Reading a Predicted Interface, One Mutant at a Time

The target is a GyrI-like domain-containing protein from Verrucomicrobiae bacterium.

Target sequence: MLSPLTIETVPAQPAAVIRLTISRDEIQETMCPAISELMEAVTSQGIGPVGPLYSYHFRIFPEGFDFEAGVPVSSPVQPVGRVQAGELPAATAIRTVYTGPFEGLEAAWKAFKGLVDEAGHSLTGTVWEAYLTDPNQEPDSSKYQTQLNCTIA

Starting binder sequence: SYMEQYFRLIGRLFKAQAPKVLRRERNPRKKRRLARIFARMSRLIDRTIELIARGDPRSVALALEYFRRFVRALRESMRVRRR

In silico complex, binder last:
């Protein structure tokens, strides 16, 4: 289920990032180590996290993904290992919130991109998702919330 | 905290998936080995979340050590599944 679409101009958000190129079958074994490295860097340097984890996609192709896993921070991280200083770039984004299990994300993206096209916006090809699920709500997976974002011209 | 939110989500996803992986595994030796690894992972993520919820720097540092152990166990489980 998608919330009504909104358009928002958002400022750049500094983040600690790790660039990942993975196959569709490798997501868990790749993401958990990246998250461990990100959280260790961010906490040891005292800079966050200050926002939800996000995935910023450079390319999506049939066999996999080329993206950054990012943790929002209050100031640039000092690089360590794979962790680099980066950002969620400033953008005008059309966005929605998907409510549902992660297995439904691919269909949700397809539906979202169709709605953006119907609304007459030019997609730049840049997309990102932020994982919003609030643990205080104790949701089952049907209640997970993921913010979907498309950069528009 | 965002850190607490994120680790709670990881824990829920893992706990939802682990029984499915075990039910689908037909090799009894692999199944027993995976069950032991997943039990350890469950304890590790629970301890991680408990410590993150305390919020003090020492508890957070220890939580991240438990999560590194969770990640190592995850990698071990993937090697077992691929054999």
């Amino acid at each position: 289920m998608l919330s009504p679409l909104t358009i928002e101009t958002v400022p750049a958000q500094p983040a600690a990032v790790i660039r990942l190129t993975i196959s569709r079958d490798e997501i868990q074994e790749t993401m958990c180590p990246a998250i461990s490295e990100l959280m260790e860097a961010v906490t040891s340097q005292g800079i966050g996290p200050v926002g939800p984890l996000y995935s910023y996609h450079f390319r999506i192709f049939p066999e996999g993904f080329d993206f950054e896993a990012g943790v929002p921070v209050s100031s640039p991280v000092q690089p360590v290992g794979r962790v680099q200083a980066g950002e969620l770039p400033a953008a005008t984004a059309i966005r929605t919130v998907y409510t549902g299990p992660f297995e439904g994300l691919e269909a949700a993206w397809k539906a979202f991109k169709g709605l953006v096209d119907e609304a007459g916006h030019s997609l730049t090809g840049t997309v990102w998702e932020a994982y919003l699920t609030d643990p205080n709500q104790e949701p089952d997976s049907s209640k997970y919330q993921t913010q979907l974002n498309c950069t528009i011209a | 905290s965002y850190m607490e939110q994120y680790f709670r989500l990881i824990g829920r996803l893992f706990k939802a998936q682990a029984p499915k992986v075990l039910r689908r595994e037909r090799n009894p030796r692999k199944k027993r080995r995976l069950a032991r690894i997943f039990a350890r992972m469950s304890r590790l993520i629970d301890r991680t979340i408990e410590l993150i919820a305390r919020g003090d720097p020492r508890s957070v540092a220890l939580a991240l050590e438990y999560f590194r152990r969770f990640v190592r166990a995850l990698r071990e489980s993937m090697r077992v599944r691929r054999r």

Every structure and every binding outcome described here is computed; none of it has been measured.

1. Q: Could you give me your predicted verdict on E4D/L13Q, made on the starting design: a help, a hindrance, or neither for binding the target?

A: Neither, really; the mutant is predicted to bind about as well as the reference, meaning the best design so far, so the starting design keeps that role. Both mutations are in the binder's first helix. Glu4 only grazes the target's Pro135, and Asp4 has no lasting contact. Leu13 packs against the target's Phe102 and Tyr144, while Gln13 rests on the target's Gln28 instead. Perhaps the new polar pairing offsets the lost nonpolar one, but the two mutations are not separated.

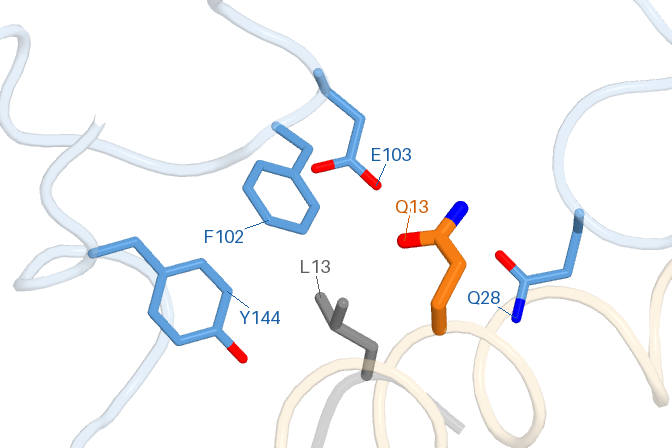
Close-up of L13Q, with the old side chain in gray, the new one in orange and the target's Gln28, Phe102, Glu103 and Tyr144 in blue. Dashes in these pictures mark polar contacts in a single prediction; only those that persist from model to model count as bonds in the text.

2. Q: For predicted binding to the target, is the V71K/M78L mutant an upgrade or a downgrade?

A: An upgrade, and a plain one, so this mutant becomes the reference. Both positions are in the binder's third helix. Val71 packs on the target's Cys32 and Pro33; Lys71 lies by the target's Glu37 and Glu40 and forms a salt bridge with Glu40. Residue 78 moves from the target's Glu29 to its Pro33. The whole binder also shifts: Ile10 gains the target's Ser36 and Met39, and Leu13 trades Phe102 for Met31, while Met3 and Leu64 both lose Met39. Lysine's positive charge suits the acidic neighbors, but the gain could come from either mutation or from the shift.

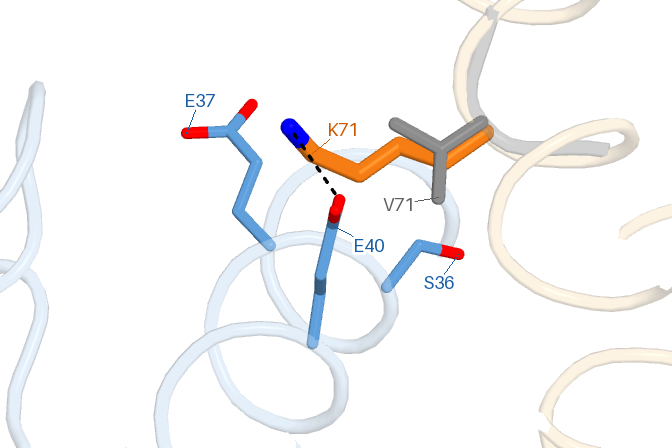
Close-up of V71K, with the old binder laid onto the new pose and the target's Ser36, Glu37 and Glu40 drawn.

3. Q: Can the Y6F/L13Q mutant out-bind the reference in the predictions?

A: No, it falls far short, and the reference stays. In the reference, Tyr6 on the first helix packs on the target's Met39, Pro49, Leu53 and Val71, and its side chain hydrogen-bonds to the backbone of Gly51 and Leu53. Leu13 packs on the target's Met31 and Cys32. With both mutations, the model finds no placement it can trust, so there are no new contacts to read. Phenylalanine lacks the hydroxyl that tyrosine uses for hydrogen bonds, a likely part of the loss, though L13Q may share the blame.

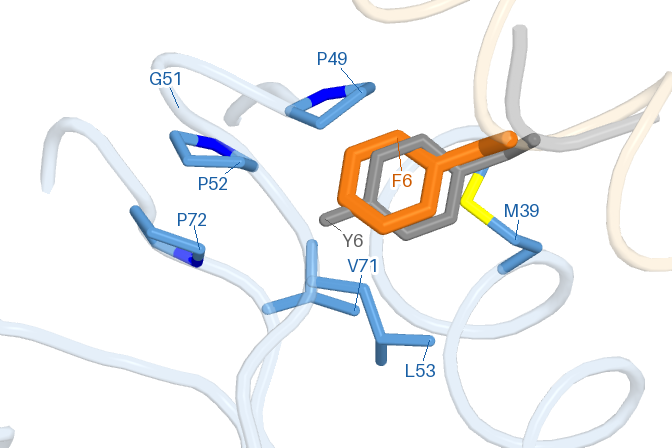
Close-up of Y6F, with the target's Met39, Pro49, Gly51, Pro52, Leu53, Val71 and Pro72 drawn.

4. Q: How would L13S/F67Y change the predicted interaction with the target?

A: It would weaken it greatly, so the reference is unchanged. Leu13 sits against the target's Met31 and Cys32, and Phe67, on the third helix, packs on the target's Ser36, Met39 and Glu40. The mutant gives no dependable pose. Serine is smaller and more polar than leucine, which probably suits the sulfur-containing side chains there less well. F67Y adds a hydroxyl to a ring in close contact, and this pair cannot show which mutation matters more.

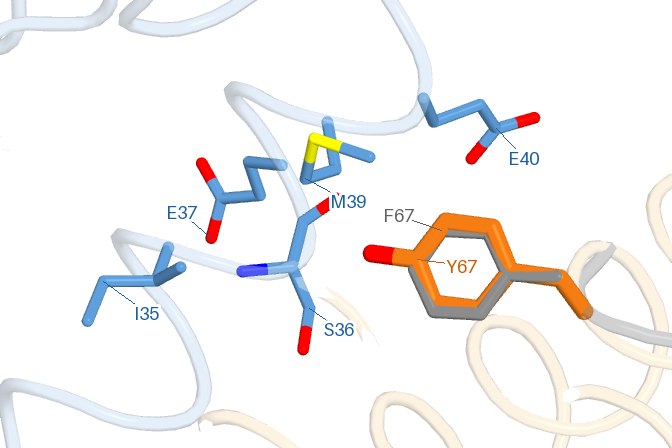
Close-up of F67Y, laid onto the earlier design's pose, with the target's Ile35, Ser36, Glu37, Met39 and Glu40 drawn.

5. Q: Predicted gain, loss or no change from Y6R/F67W?

A: Loss, and a large one; the reference holds. Tyr6 brings both packing and hydrogen bonds to the target's 49–53 loop, while Phe67 covers the target's Ser36, Met39 and Glu40. Neither replacement can be placed with confidence. Arginine has no aromatic ring and carries a charge, so it is probably a poor stand-in for Tyr6 beside the target's Met39 and Leu53. Tryptophan is bulkier than phenylalanine, but its own effect stays hidden in the pair.

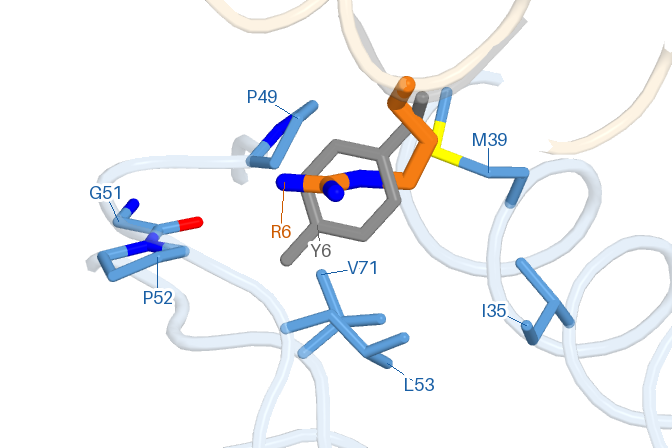
Close-up of Y6R, laid onto the earlier design's pose, with the target's Ile35, Met39, Pro49, Gly51, Pro52, Leu53 and Val71 drawn.

6. Q: Could you give me your predicted verdict on F67A: a help, a hindrance, or neither for binding the target?

A: A hindrance, and a severe one, so the reference remains in place. This mutation stands alone, so the loss belongs to position 67. Phe67 packs on the target's Ser36, Met39 and Glu40; with alanine, the model has no reliable pose to offer. Alanine keeps the nonpolar character but loses the whole ring, which suggests that the size of the side chain matters here.

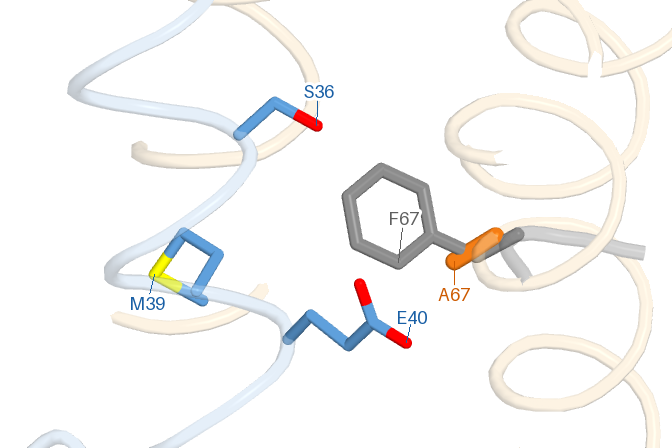
Close-up of F67A, with the target's Ser36, Met39 and Glu40 drawn.

7. Q: For predicted binding to the target, is the E65R mutant an upgrade or a downgrade?

A: A downgrade, by a wide margin, and the reference carries on. Glu65 is on the third helix and has no lasting contact with the target; neither does Arg65. The one recorded change is elsewhere, where the binder's Ile10 loses its packing on the target's Ser36. That is a small difference beside so large a loss, and the contacts do not explain it. A position away from the interface can still matter to the prediction.

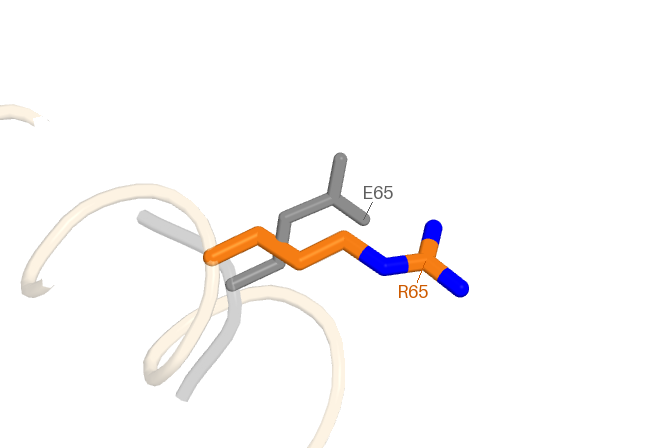
Close-up of E65R, where no target residue is close enough to be drawn.

8. Q: Can the L13V/K20Y mutant out-bind the reference in the predictions?

A: No, it falls far short, leaving the reference as it was. Leu13 packs on the target's Met31 and Cys32, while Lys20, further along the first helix, makes only slight contact with the target's Gln28. The mutant yields no pose worth trusting. Valine is nonpolar like leucine but shorter, so it may fill the space by Met31 and Cys32 less well. K20Y swaps a positive charge for an aromatic ring, and its share of the loss is unknown.

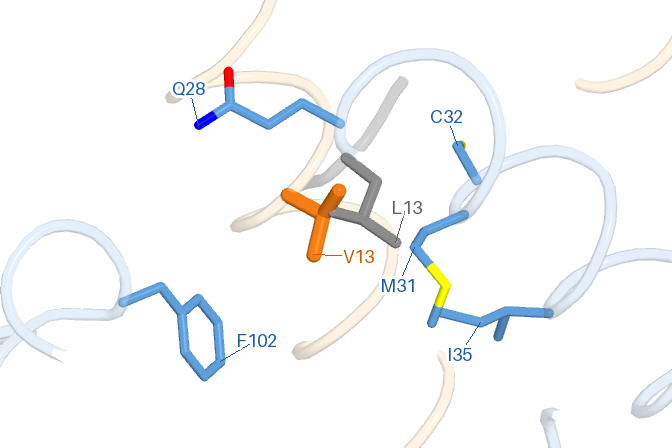
Close-up of L13V, with the target's Gln28, Met31, Cys32, Ile35 and Phe102 drawn.

9. Q: How would F14W/F67Y change the predicted interaction with the target?

A: It would weaken it greatly, and the reference does not move. Phe14, on the first helix, just brushes the target's Cys32; Phe67 has the fuller contact, with the target's Ser36, Met39 and Glu40. Again no confident placement emerges. F67Y has now appeared in two failing pairs, and F67A fails alone, so a disturbed position 67 is a reasonable suspect. F14W could still contribute, since neither mutation has been tried here by itself.

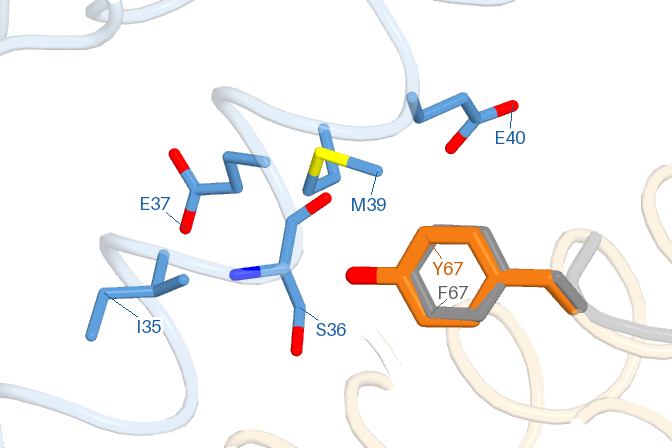
Close-up of F67Y, laid onto the earlier design's pose, with the target's Ile35, Ser36, Glu37, Met39 and Glu40 drawn.

10. Q: Predicted gain, loss or no change from I10Q/K20E?

A: Loss, and again a large one, so the reference is kept. Ile10, on the first helix, packs on the target's Ile35, Ser36 and Met39. Lys20 only skims the target's Gln28. The model cannot settle the mutant on the target. Glutamine puts a polar group where isoleucine meets the nonpolar Ile35 and Met39, a probable cost. K20E also reverses a charge, so the two effects remain tangled.

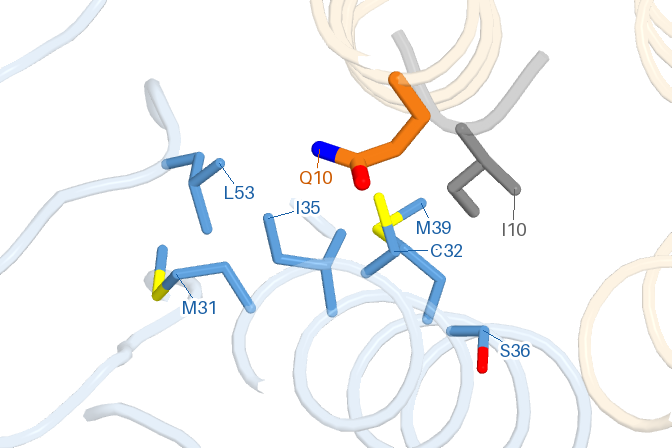
Close-up of I10Q, with the target's Met31, Cys32, Ile35, Ser36, Met39 and Leu53 drawn.

11. Q: Could you give me your predicted verdict on L13W: a help, a hindrance, or neither for binding the target?

A: A hindrance, and a strong one; the reference survives. Here position 13 changes alone. Leu13 packs on the target's Met31 and Cys32, and the tryptophan version has no pose the model can support. Tryptophan is nonpolar enough for such neighbors but much larger than leucine, so the likely trouble is a lack of room.

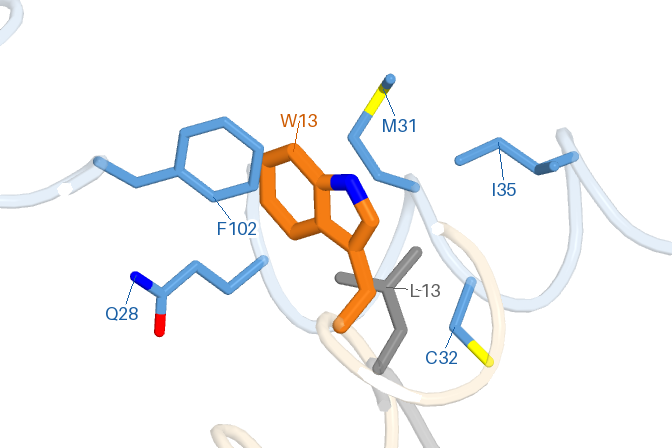
Close-up of L13W, with the target's Gln28, Met31, Cys32, Ile35 and Phe102 drawn.

12. Q: For predicted binding to the target, is the Q17E mutant an upgrade or a downgrade?

A: A downgrade, clear but not among the largest, so the reference stands. Gln17, on the first helix, packs on the target's Gln28 and Glu29, whereas Glu17 keeps no lasting contact. Elsewhere, the binder's Met3 loses the target's Pro49 and Ile10 loses its Ser36. Glutamate is negatively charged, like the target's Glu29, so repulsion between them is a plausible cause.

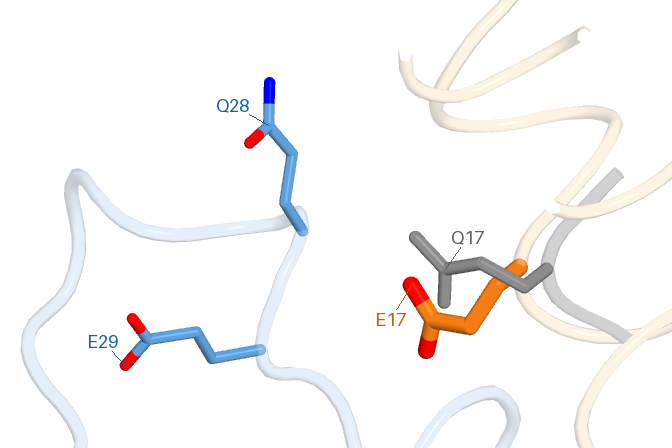
Close-up of Q17E, with the target's Gln28 and Glu29 drawn.

13. Q: Can the L9G mutant out-bind the reference in the predictions?

A: No, it falls far short, and the reference is retained. Leu9 touches the target's Ile35 and Leu53 only lightly, yet with glycine the model loses its confident pose. So slight a contact hardly accounts for so large a loss. Glycine has no side chain and tends to loosen helices, so the harm may come partly through the first helix itself.

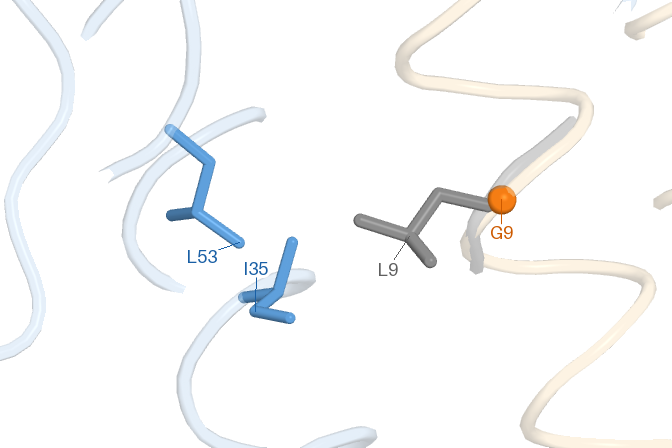
Close-up of L9G, laid onto the earlier design's pose, with the target's Ile35 and Leu53 drawn.

14. Q: How would Q5R change the predicted interaction with the target?

A: It would strengthen it, plainly, and this mutant becomes the new reference. Gln5, near the start of the first helix, packs on the target's Asp134. Arg5 keeps that contact, and its side chain adds a hydrogen bond to the backbone of the target's Leu132. A positive charge beside the negative Asp134 probably helps as well.

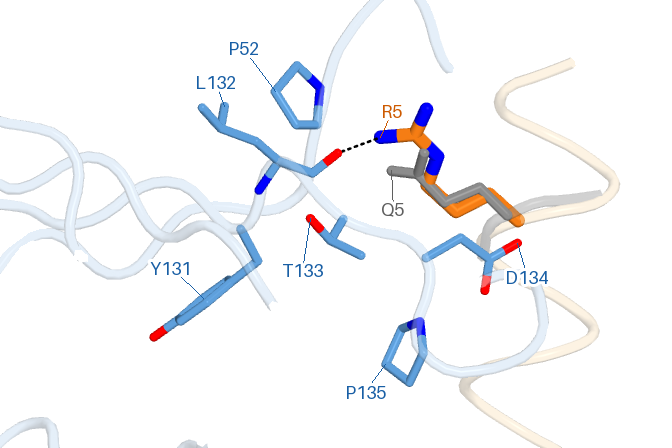
Close-up of Q5R, with the target's Pro52, Tyr131, Leu132, Thr133, Asp134 and Pro135 drawn.

15. Q: Predicted gain, loss or no change from Y2Q?

A: Loss, and a large one, so the reference with Arg5 continues. Tyr2, at the start of the first helix, packs on the target's Pro49, Val50, Gly51 and Pro52. With glutamine there, no pose can be trusted. Glutamine has no aromatic ring to lay against the prolines, which probably explains much of the loss.

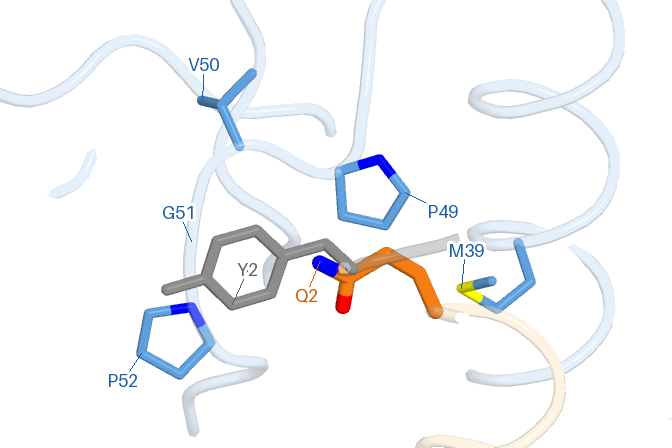
Close-up of Y2Q, with the target's Met39, Pro49, Val50, Gly51 and Pro52 drawn.

16. Q: Could you give me your predicted verdict on K71V: a help, a hindrance, or neither for binding the target?

A: A help, and a plain one; this mutant takes over as the reference. It restores the starting residue at position 71. Lys71 packs on the target's Glu37 and Glu40 and has a salt bridge with Glu40. Val71 still packs on Glu40, while the binder's Arg75 takes up a salt bridge with that same residue. A hydrogen bond from Gln17 to the target's Gln28 disappears. Arg75 may be able to supply the positive charge, leaving position 71 free to be nonpolar.

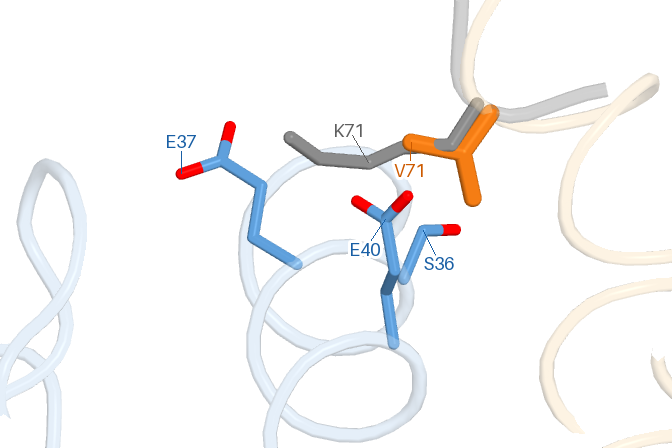
Close-up of K71V, with the target's Ser36, Glu37 and Glu40 drawn.

The last reference is the overall best, predicted to bind far better than the starting design. It differs from the start only by Q5R and M78L.

Final binder sequence: SYMERYFRLIGRLFKAQAPKVLRRERNPRKKRRLARIFARMSRLIDRTIELIARGDPRSVALALEYFRRFVRALRESLRVRRR

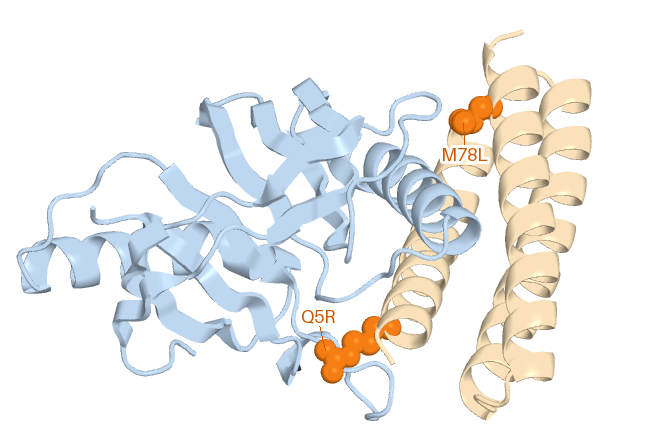
The whole final complex, with the target in pale blue, the binder in pale orange and the side chains that differ from the start as orange spheres.

What does this target want from a binder? The predictions favor an aromatic residue at position 2, against the target's 49–52 loop, and a tyrosine at position 6, which both packs and hydrogen-bonds there, although position 6 was only changed alongside others. They favor phenylalanine at 67, over the target's Ser36, Met39 and Glu40: alanine fails alone, and tyrosine and tryptophan fail in pairs. Leucine looks best at 13. Tryptophan fails there alone, and smaller or polar choices fail in pairs, though glutamine was tolerated in the starting design. Isoleucine at 10 suits the nonpolar patch around the target's Ile35 and Met39, with the doubt that its one replacement came with K20E.

Around this core, the predictions favor positive charge near the target's acids: Arg5 by Asp134, Arg75 by Glu40, and Arg24 and Arg81 by Glu29. Position 71 accepts lysine or valine, with valine preferred once Arg5 is present. M78L may underlie the earlier gain, since V71K was later reversed to advantage, but it was never tested alone. What to avoid is a negative charge at 17 facing Glu29, glycine at 9, and the assumption that a residue without contacts, such as Glu65, is free to change.